Design review of a helical minibinder against a Stenotrophomonas tetratricopeptide repeat protein

This site asks a binder to cover a greasy helical surface, made largely of small side chains, while also accommodating the charged and polar groups around it. Burying the nonpolar part takes a close fit, and any charge buried along with it needs a partner. The target is a tetratricopeptide repeat protein from the Stenotrophomonas maltophilia group, possibly just one domain of it.

Target sequence: MCRSVVPLFFDACGEDDAHAEADSFATLRQATDKGYIPAIYAVGLCLLTGDRVEQDVMRAAACFERASEAGYPSAMFEFGLALFHGKGVARDVPRAVDLIRASAQGGNEYAREFLLAYSLDVGT

Starting binder, 68 residues: SSEEERRKKRKARIANSKRRAKQIEKVIKELEEAIADPNASPENIRDLKNFIKLLEKLKQSYIERFSQ

Backbone model:
């Protein structure tokens, strides 16, 4: 099945199909199945660290943004970090803090630790 | 001060590898829950199972980095 999540994620890795690479983000943005949102987040982690794929912090941020828009707390944190540091996206600290707070409210322990470390109110 | 900076970077890298392994394990559990969803299509179940196999290998690579 050419709509499979696994081949799309590998195509985003830039292995052997530059044409399929261009279509991967468009397809992922249209895939809203519950199981695919955590998968999109995990692809972002692979791109961020360069594990199994060539590192691409801009694509990683796009994956985190996509999953963050679906309300996935771990992606809210990672996209928030990207905005806070300007990694793969233009720096936007107010938006970053809003997302990290939303992530902590969704139960992400690392978002909570971040807010405490920067003396930011988790509940505000 | 450069030795102190190198030591801080090493500790941060190890802590980050531990964090990544935990994040991946959480994703694996959530994908396993999605597979158990009675509304999940057979195609989605197959895709998620294959992705879990990839994530298990990725998790193991992070464990090896901090387990020494």
């Amino acid at each position: 099945m050419c709509r499979s999540v696994v081949p799309l994620f590998f195509d985003a890795c830039g292995e052997d199909d530059a044409h399929a690479e261009a279509d991967s983000f468009a397809t992922l943005r249209q895939a809203t199945d519950k199981g695919y949102i955590p998968a999109i987040y995990a692809v972002g982690l692979c791109l961020l660290t360069g594990d199994r794929v060539e590192q691409d912090v801009m694509r990683a941020a796009a994956c985190f943004e996509r999953a963050s828009e679906a309300g996935y707390p771990s992606a809210m944190f990672e996209f928030g970090l990207a905005l806070f540091h300007g990694k793969g996206v233009a720096r936007d600290v107010p938006r970053a803090v809003d997302l990290i707070r939303a992530s902590a409210q969704g139960g992400n322990e690392y978002a909570r630790e971040f807010l405490l470390a920067y003396s930011l109110d988790v509940g505000t | 001060s450069s030795e102190e900076e190198r030591r801080k970077k090493r500790k941060a890298r190890i802590a980050n590898s531990k964090r990544r392994a935990k994040q991946i394990e959480k994703v694996i559990k959530e994908l396993e829950e999605a597979i158990a969803d009675p509304n999940a299509s057979p195609e989605n179940i197959r895709d998620l199972k294959n992705f879990i196999k990839l994530l298990e290998k990725l998790k193991q690579s992070y464990i090896e980095r901090f387990s020494q």

All structures and binding verdicts here are computed predictions, not measurements.

The binder meets the target with two helices. The first runs past the target's P38, Y41, Y72 and E78, and the second crosses the target's A39, A42 and V43 toward the loop holding D51 and R52. Mutations always refer to the binder, and each variant is made from and compared with the parent, the best design up to that point.

Variant 1. The N50K variant looks like neither a better nor a worse binder than the parent in the prediction. Neither asparagine nor lysine at this second-helix position holds a steady contact with the target, so the added charge seems to have nothing to act on. The parent is unchanged.

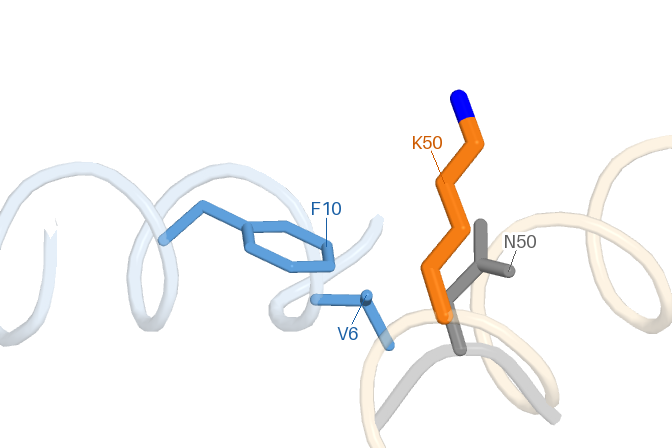
N50K near the target's V6 and F10, with the old side chain in gray, the new one in orange and target residues in blue. Each close-up shows one of several predicted models, with close polar atoms joined by dashes; the text follows the consensus of the predictions, so the two can differ.

Variant 2. After R19F, the predicted affinity for the target is lower. In the parent, R19 on the first helix forms a salt bridge with the target's E78 and lies against its Y110. The variant cannot be placed with confidence. A phenyl ring might pack against tyrosine, but it cannot replace the charge pair. The mutation is dropped.

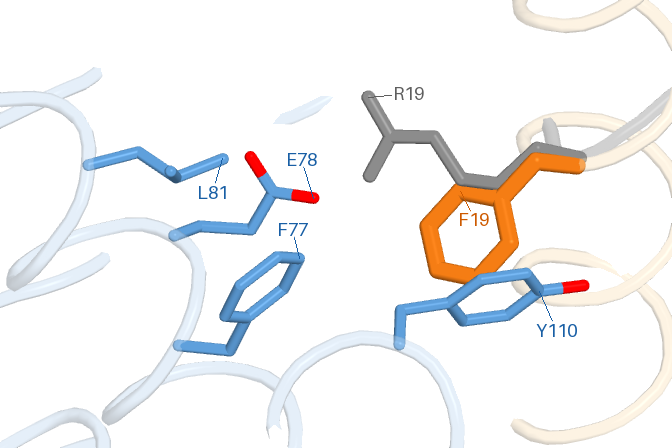
R19F overlaid on the parent's pose, with the target's F77, E78, L81 and Y110.

Variant 3. Carrying R19L, the binder is predicted to bind worse than the parent. No reliable pose emerges here either. An aliphatic side chain does not stand in for arginine any more than an aromatic one does, which points to the lost bridge to the target's E78 as the common cause. R19 stays.

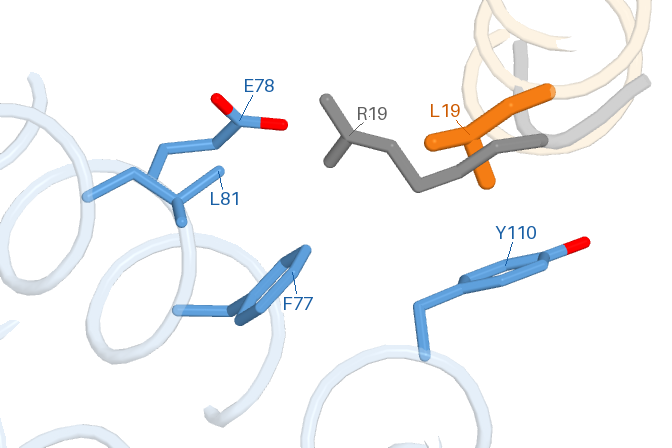
R19L beside the target's F77, E78, L81 and Y110.

Variant 4. Once R20N is introduced, the binder is expected to become a weaker one. The parent's R20 also forms a salt bridge with the target's E78, and the variant's placement is uncertain. Asparagine is polar but short and neutral, so reach and charge probably matter more than polarity alone. R20 is retained.

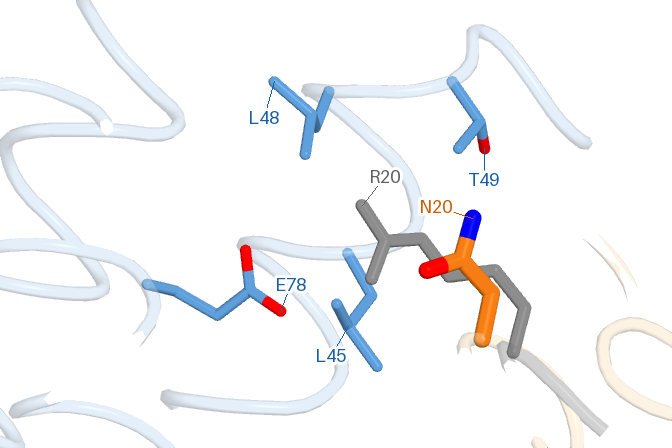
R20N overlaid on the parent's pose, with the target's L45, L48, T49 and E78.

Variant 5. The model suggests that K26A leaves affinity for the target lower than before. K26, on the first helix, only grazes the target's S74, yet the alanine variant has no dependable pose. So faint a contact does not explain the result. The mutation is set aside.

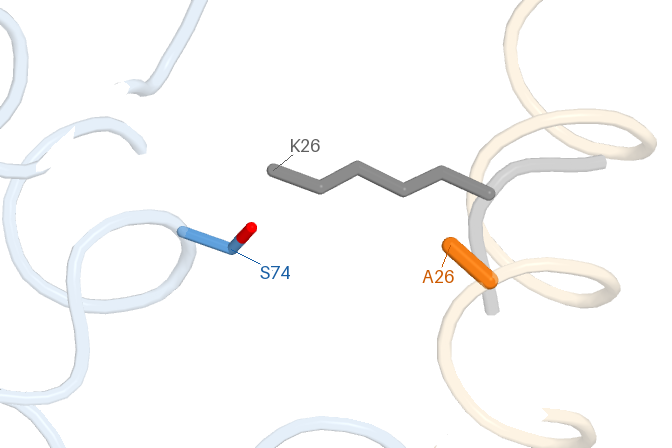
K26A beside the target's S74.

Variant 6. The V27T/L58W variant looks like a far worse binder than the parent in the model. The parent's V27 rests on the target's P38 and Y41, and its L58 against the target's D51, while the variant finds no convincing arrangement. Threonine brings a hydroxyl into a nonpolar contact and tryptophan may be too large, but the two effects cannot be separated. Neither is kept.

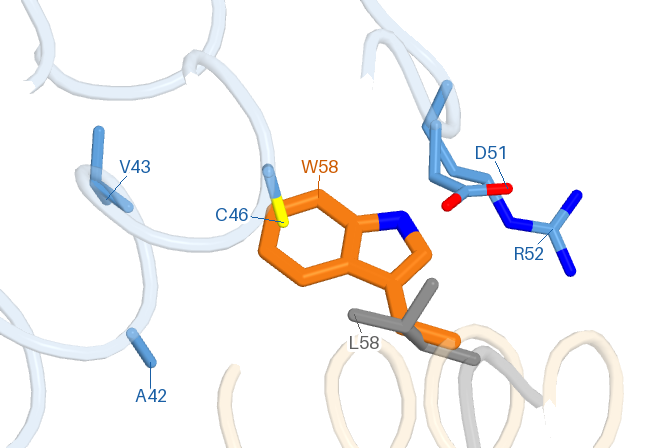
L58W overlaid on the parent's pose, with the target's A42, V43, C46, D51 and R52.

Variant 7. After R20V/K57E, the computed affinity is lower. The parent's R20 pairs with the target's E78 and its K57 lies along the target's R52, and the variant's pose is unresolved. Glutamate might in principle attract R52, but any such benefit is hidden here. Losing R20 could suffice, as in variant 4, so K57E cannot be judged alone. Both are dropped.

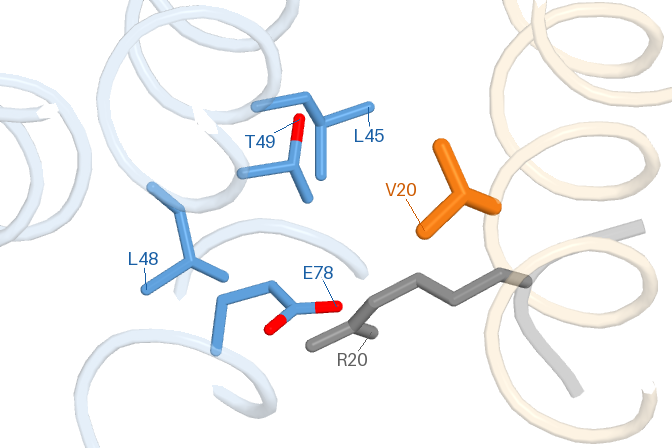
R20V beside the target's L45, L48, T49 and E78.

Variant 8. Carrying R19I/E43V, the binder is modelled as binding worse than the parent. The variant does not dock reliably. The parent's E43, on the second helix, has no lasting target contact, whereas isoleucine again removes the charge R19 offers to the target's E78. That is the likelier cause, though E43V is not tested alone. The parent stands.

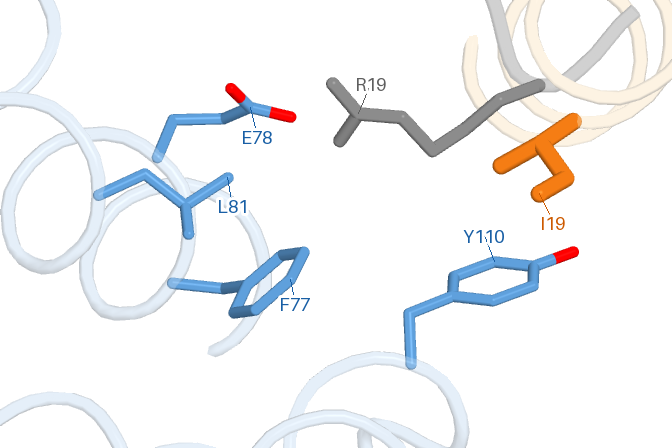
R19I beside the target's F77, E78, L81 and Y110.

Variant 9. Once D37L is introduced, the binder is predicted to be neither tighter nor weaker. Position 37 sits in the loop between the binder's helices, and neither residue engages the target steadily. A hydrophobic side chain appears to add nothing without a surface to bury against. D37 stays.

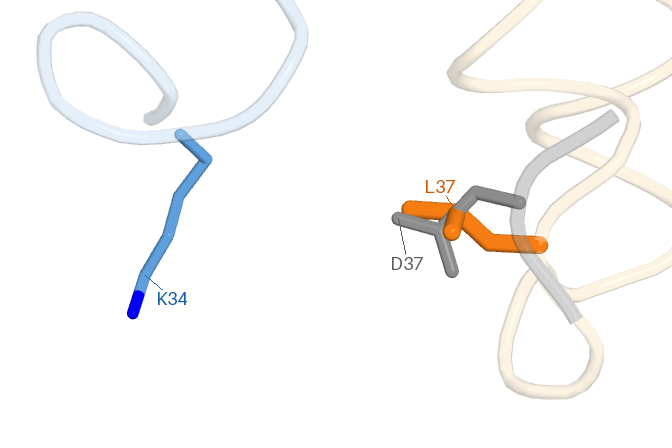
D37L near the target's K34.

Variant 10. The model suggests that I24R leaves affinity lower than before. I24, on the first helix, just brushes the target's L45, and with arginine the pose becomes doubtful. A long, charged side chain may fit poorly beside that leucine or disturb the binder's own packing. It is not carried forward.

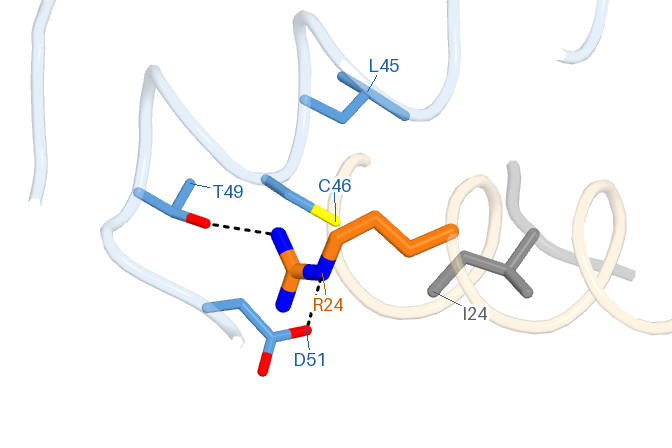
I24R beside the target's L45, C46, T49 and D51.

Variant 11. The L55E variant looks like a worse binder than the parent in the prediction. L55, on the second helix, covers the target's A42, and the glutamate variant has no trustworthy pose. Burying a carboxylate against a methyl group would strip away its water without supplying a partner. L55 is retained.

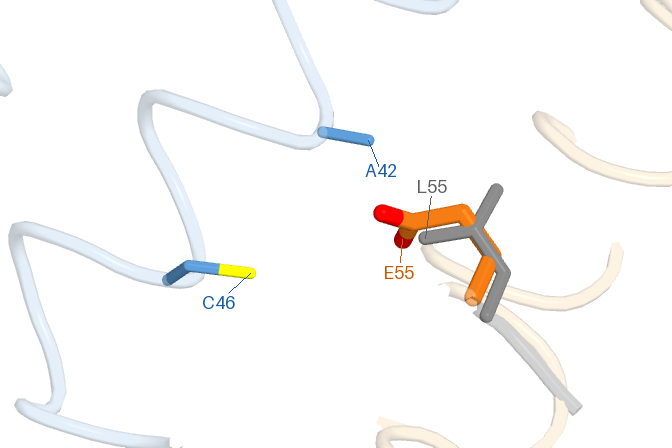
L55E overlaid on the parent's pose, with the target's A42 and C46.

Variant 12. After N50F, the predicted affinity is lower. The parent's N50 makes no persistent contact, yet with phenylalanine the complex is no longer modelled with confidence. The contacts do not explain why this position tolerates lysine but not the ring. The mutation is dropped.

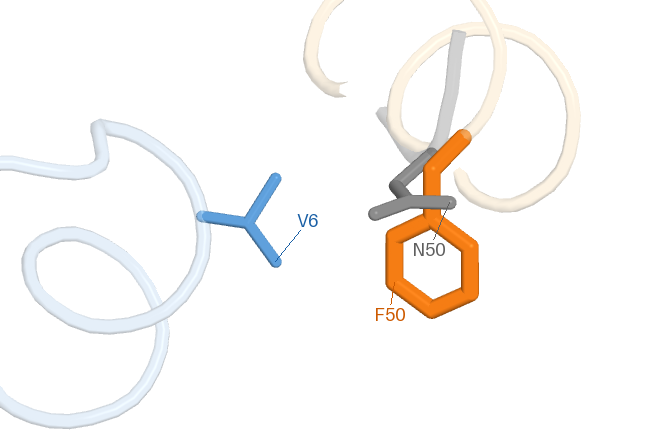
N50F overlaid on the parent's pose, with the target's V6.

Variant 13. Carrying S61G, the binder is expected to bind worse than the parent. S61 makes only glancing contact with the target's D51, and the variant's position is uncertain. Glycine removes a hydroxyl and tends to loosen helices, so it may unsettle this end of the second helix. S61 stays.

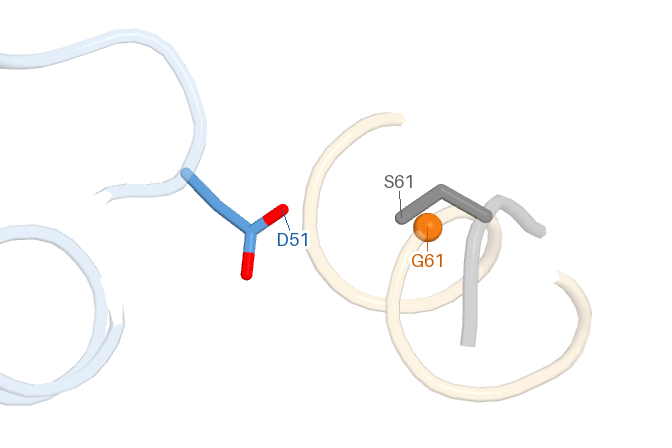
S61G overlaid on the parent's pose, with the target's D51.

Variant 14. Once F51N/L55K is introduced, the binder is predicted to become weaker. The parent's F51 spreads over the target's A39, A42 and V43, with L55 also on A42, and the variant yields no firm pose. Both mutations put polar groups on a nonpolar patch, consistent with variant 11, though their shares of the loss are unknown. Neither is kept.

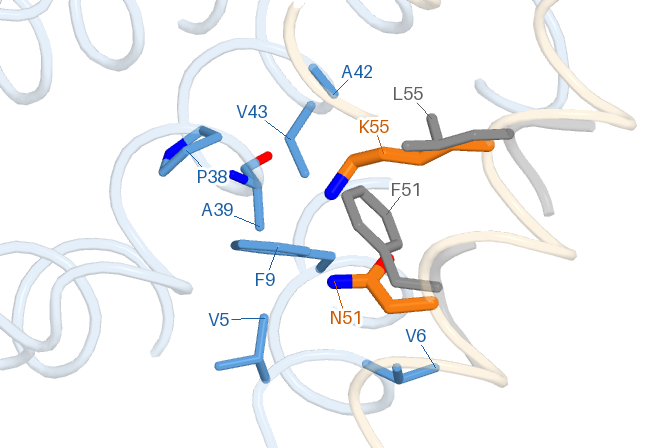
F51N/L55K overlaid on the parent's pose, with target residues including A39, A42 and V43.

Variant 15. The model suggests that Q23N leaves affinity higher than before. Q23, on the first helix, hydrogen-bonds to the target's Y41 and E78. Asparagine, one methylene shorter, gives up E78, keeps the bond to Y41 and also packs against that residue. The pose shifts: the binder's R19 gains the target's F77, L58 reaches the target's C46, and Y62 hydrogen-bonds to the backbone of the target's L45, while E30 stops packing against the target's Y72. The shorter amide may let both helices seat better. This variant becomes the parent.

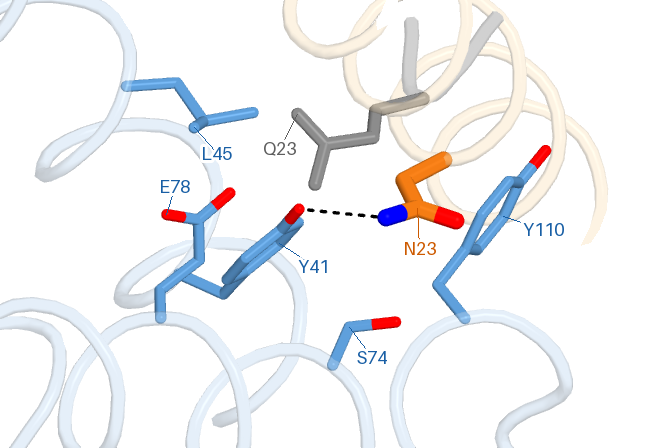
Q23N beside the target's Y41, L45, S74, E78 and Y110.

Variant 16. The R20I variant looks like a far worse binder than the parent in the model. In this parent, R20 lies against the target's L45 and E78 while keeping its salt bridge to E78. The variant cannot be positioned reliably. Isoleucine could suit the leucine but not the acid, reinforcing the inference that this position needs a long cation. R20 stays.

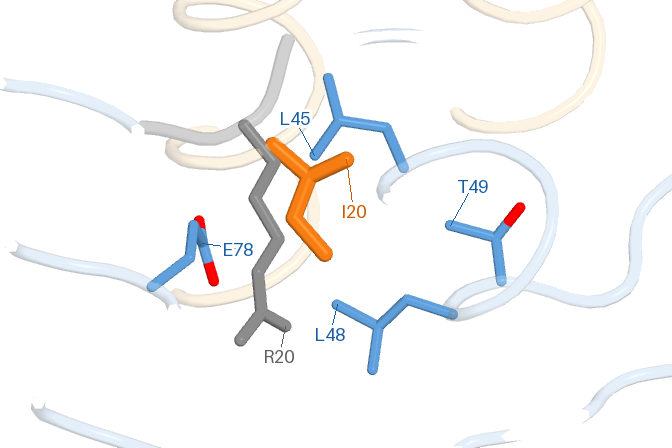
R20I beside the target's L45, L48, T49 and E78.

Variant 17. After Y62K, the predicted affinity is much lower. Y62, late in the second helix, rests on the target's L45 and T49 and hydrogen-bonds to the L45 backbone. With lysine there is no credible pose. A flexible amine probably cannot reproduce a rigid ring that both covers surface and positions a hydroxyl. Y62 is retained.

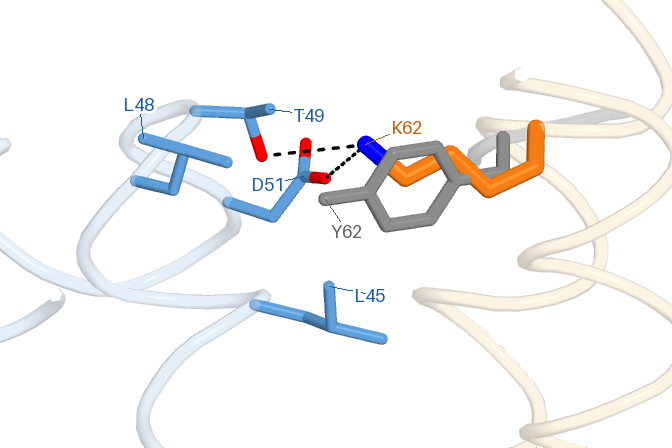
Y62K beside the target's L45, L48, T49 and D51.

Variant 18. Carrying E30Y, the binder is predicted to bind better than the parent. E30, on the first helix, hydrogen-bonds to the target's Y72, whereas tyrosine settles on the target's K34, G35 and P38. Glycine and proline offer a shallow surface suited to a flat ring, which plausibly outweighs the lost bond. The binder's N23 also gains a hydrogen bond to the target's S74, and its V27 and L54 reach the target's A42 and C46 respectively. Its Y62 loses the L45 backbone bond and the packing on T49. The Q23N/E30Y design becomes the parent.

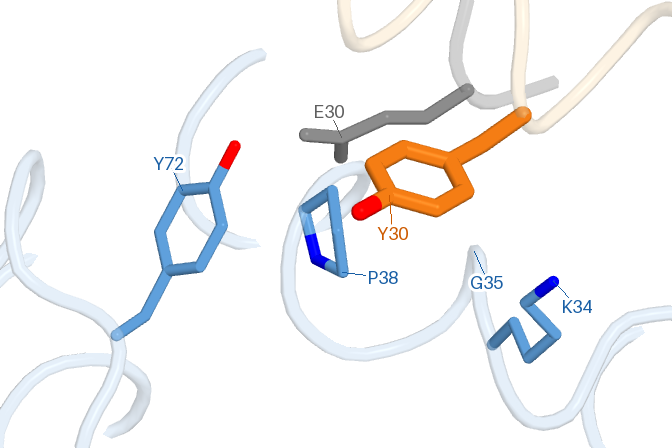
E30Y beside the target's K34, G35, P38 and Y72.

Variant 19. Once D47S/L58F is introduced, the binder is predicted to become tighter. Both positions are on the second helix. D47 lies against the target's V5, while serine makes no steady contact. L58 touches the target's L45, C46 and T49, and phenylalanine trades L45 for R52 and V53. The pose shifts, and the binder's Y62 packs on the target's L45 and T49 and recovers its L45 backbone bond, though it loses a hydrogen bond to T49. The binder's N23 parts from S74, and its L54 from C46. The ring may fill the space beside the target's loop, and removing an acid from a valine contact may also help, but neither mutation is isolated. Both are carried forward.

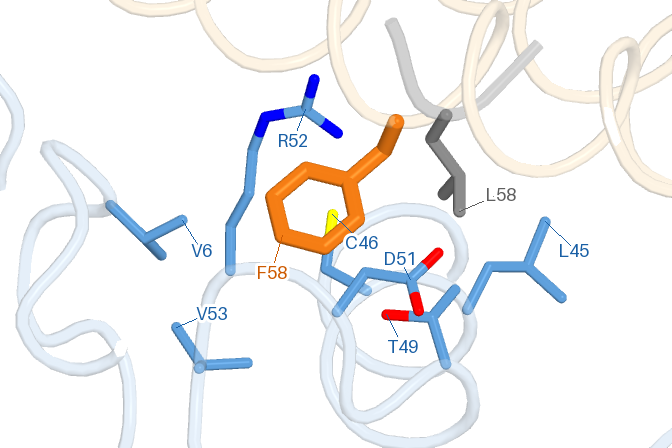
L58F beside the target's V6, L45, C46, T49, D51, R52 and V53.

The best design overall is Q23N/E30Y/D47S/L58F. It is predicted to bind far better than the starting binder, and its interface is modelled with confidence.

Final sequence: SSEEERRKKRKARIANSKRRAKNIEKVIKYLEEAIADPNASPENIRSLKNFIKLLEKFKQSYIERFSQ

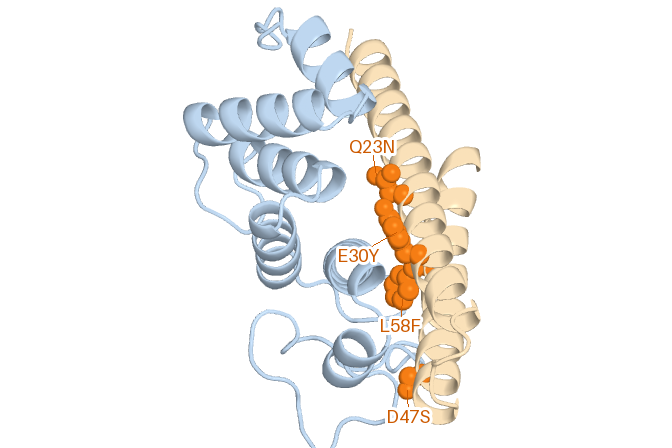
The whole final complex, with the target in pale blue, the binder in pale orange and side chains that differ from the start as orange spheres.

On the first helix, the predictions favor arginine at binder positions 19 and 20, both paired with the target's E78 and also packing on nearby residues. They prefer asparagine to glutamine at 23, against the target's Y41, and tyrosine to glutamate at 30, over the target's K34 and P38. Between these, the nonpolar I24 and V27 cover the target's L45, P38 and A42.

On the second helix, they favor hydrophobic side chains at 51 and 55 for the target's A39, A42 and V43, and tyrosine at 62 for both the side chain and backbone of the target's L45. Phenylalanine at 58 fits among the target's C46, T49, R52 and V53, although its support comes only in combination with D47S. In the final model, the binder's K57 and S61 hydrogen-bond to the target's loop, and its R65, never varied, forms a salt bridge with the target's D51.

The predictions argue against neutral replacements for R19 or R20, charged residues at 24, 55 or 62, glycine at 61 and the V27T/L58W pair. K26A and N50F are also disfavored, for reasons the contacts leave open, while N50K and D37L offer no predicted gain. Overall, the models favor close nonpolar and aromatic packing across the target's helices, with arginines meeting the acids on either side.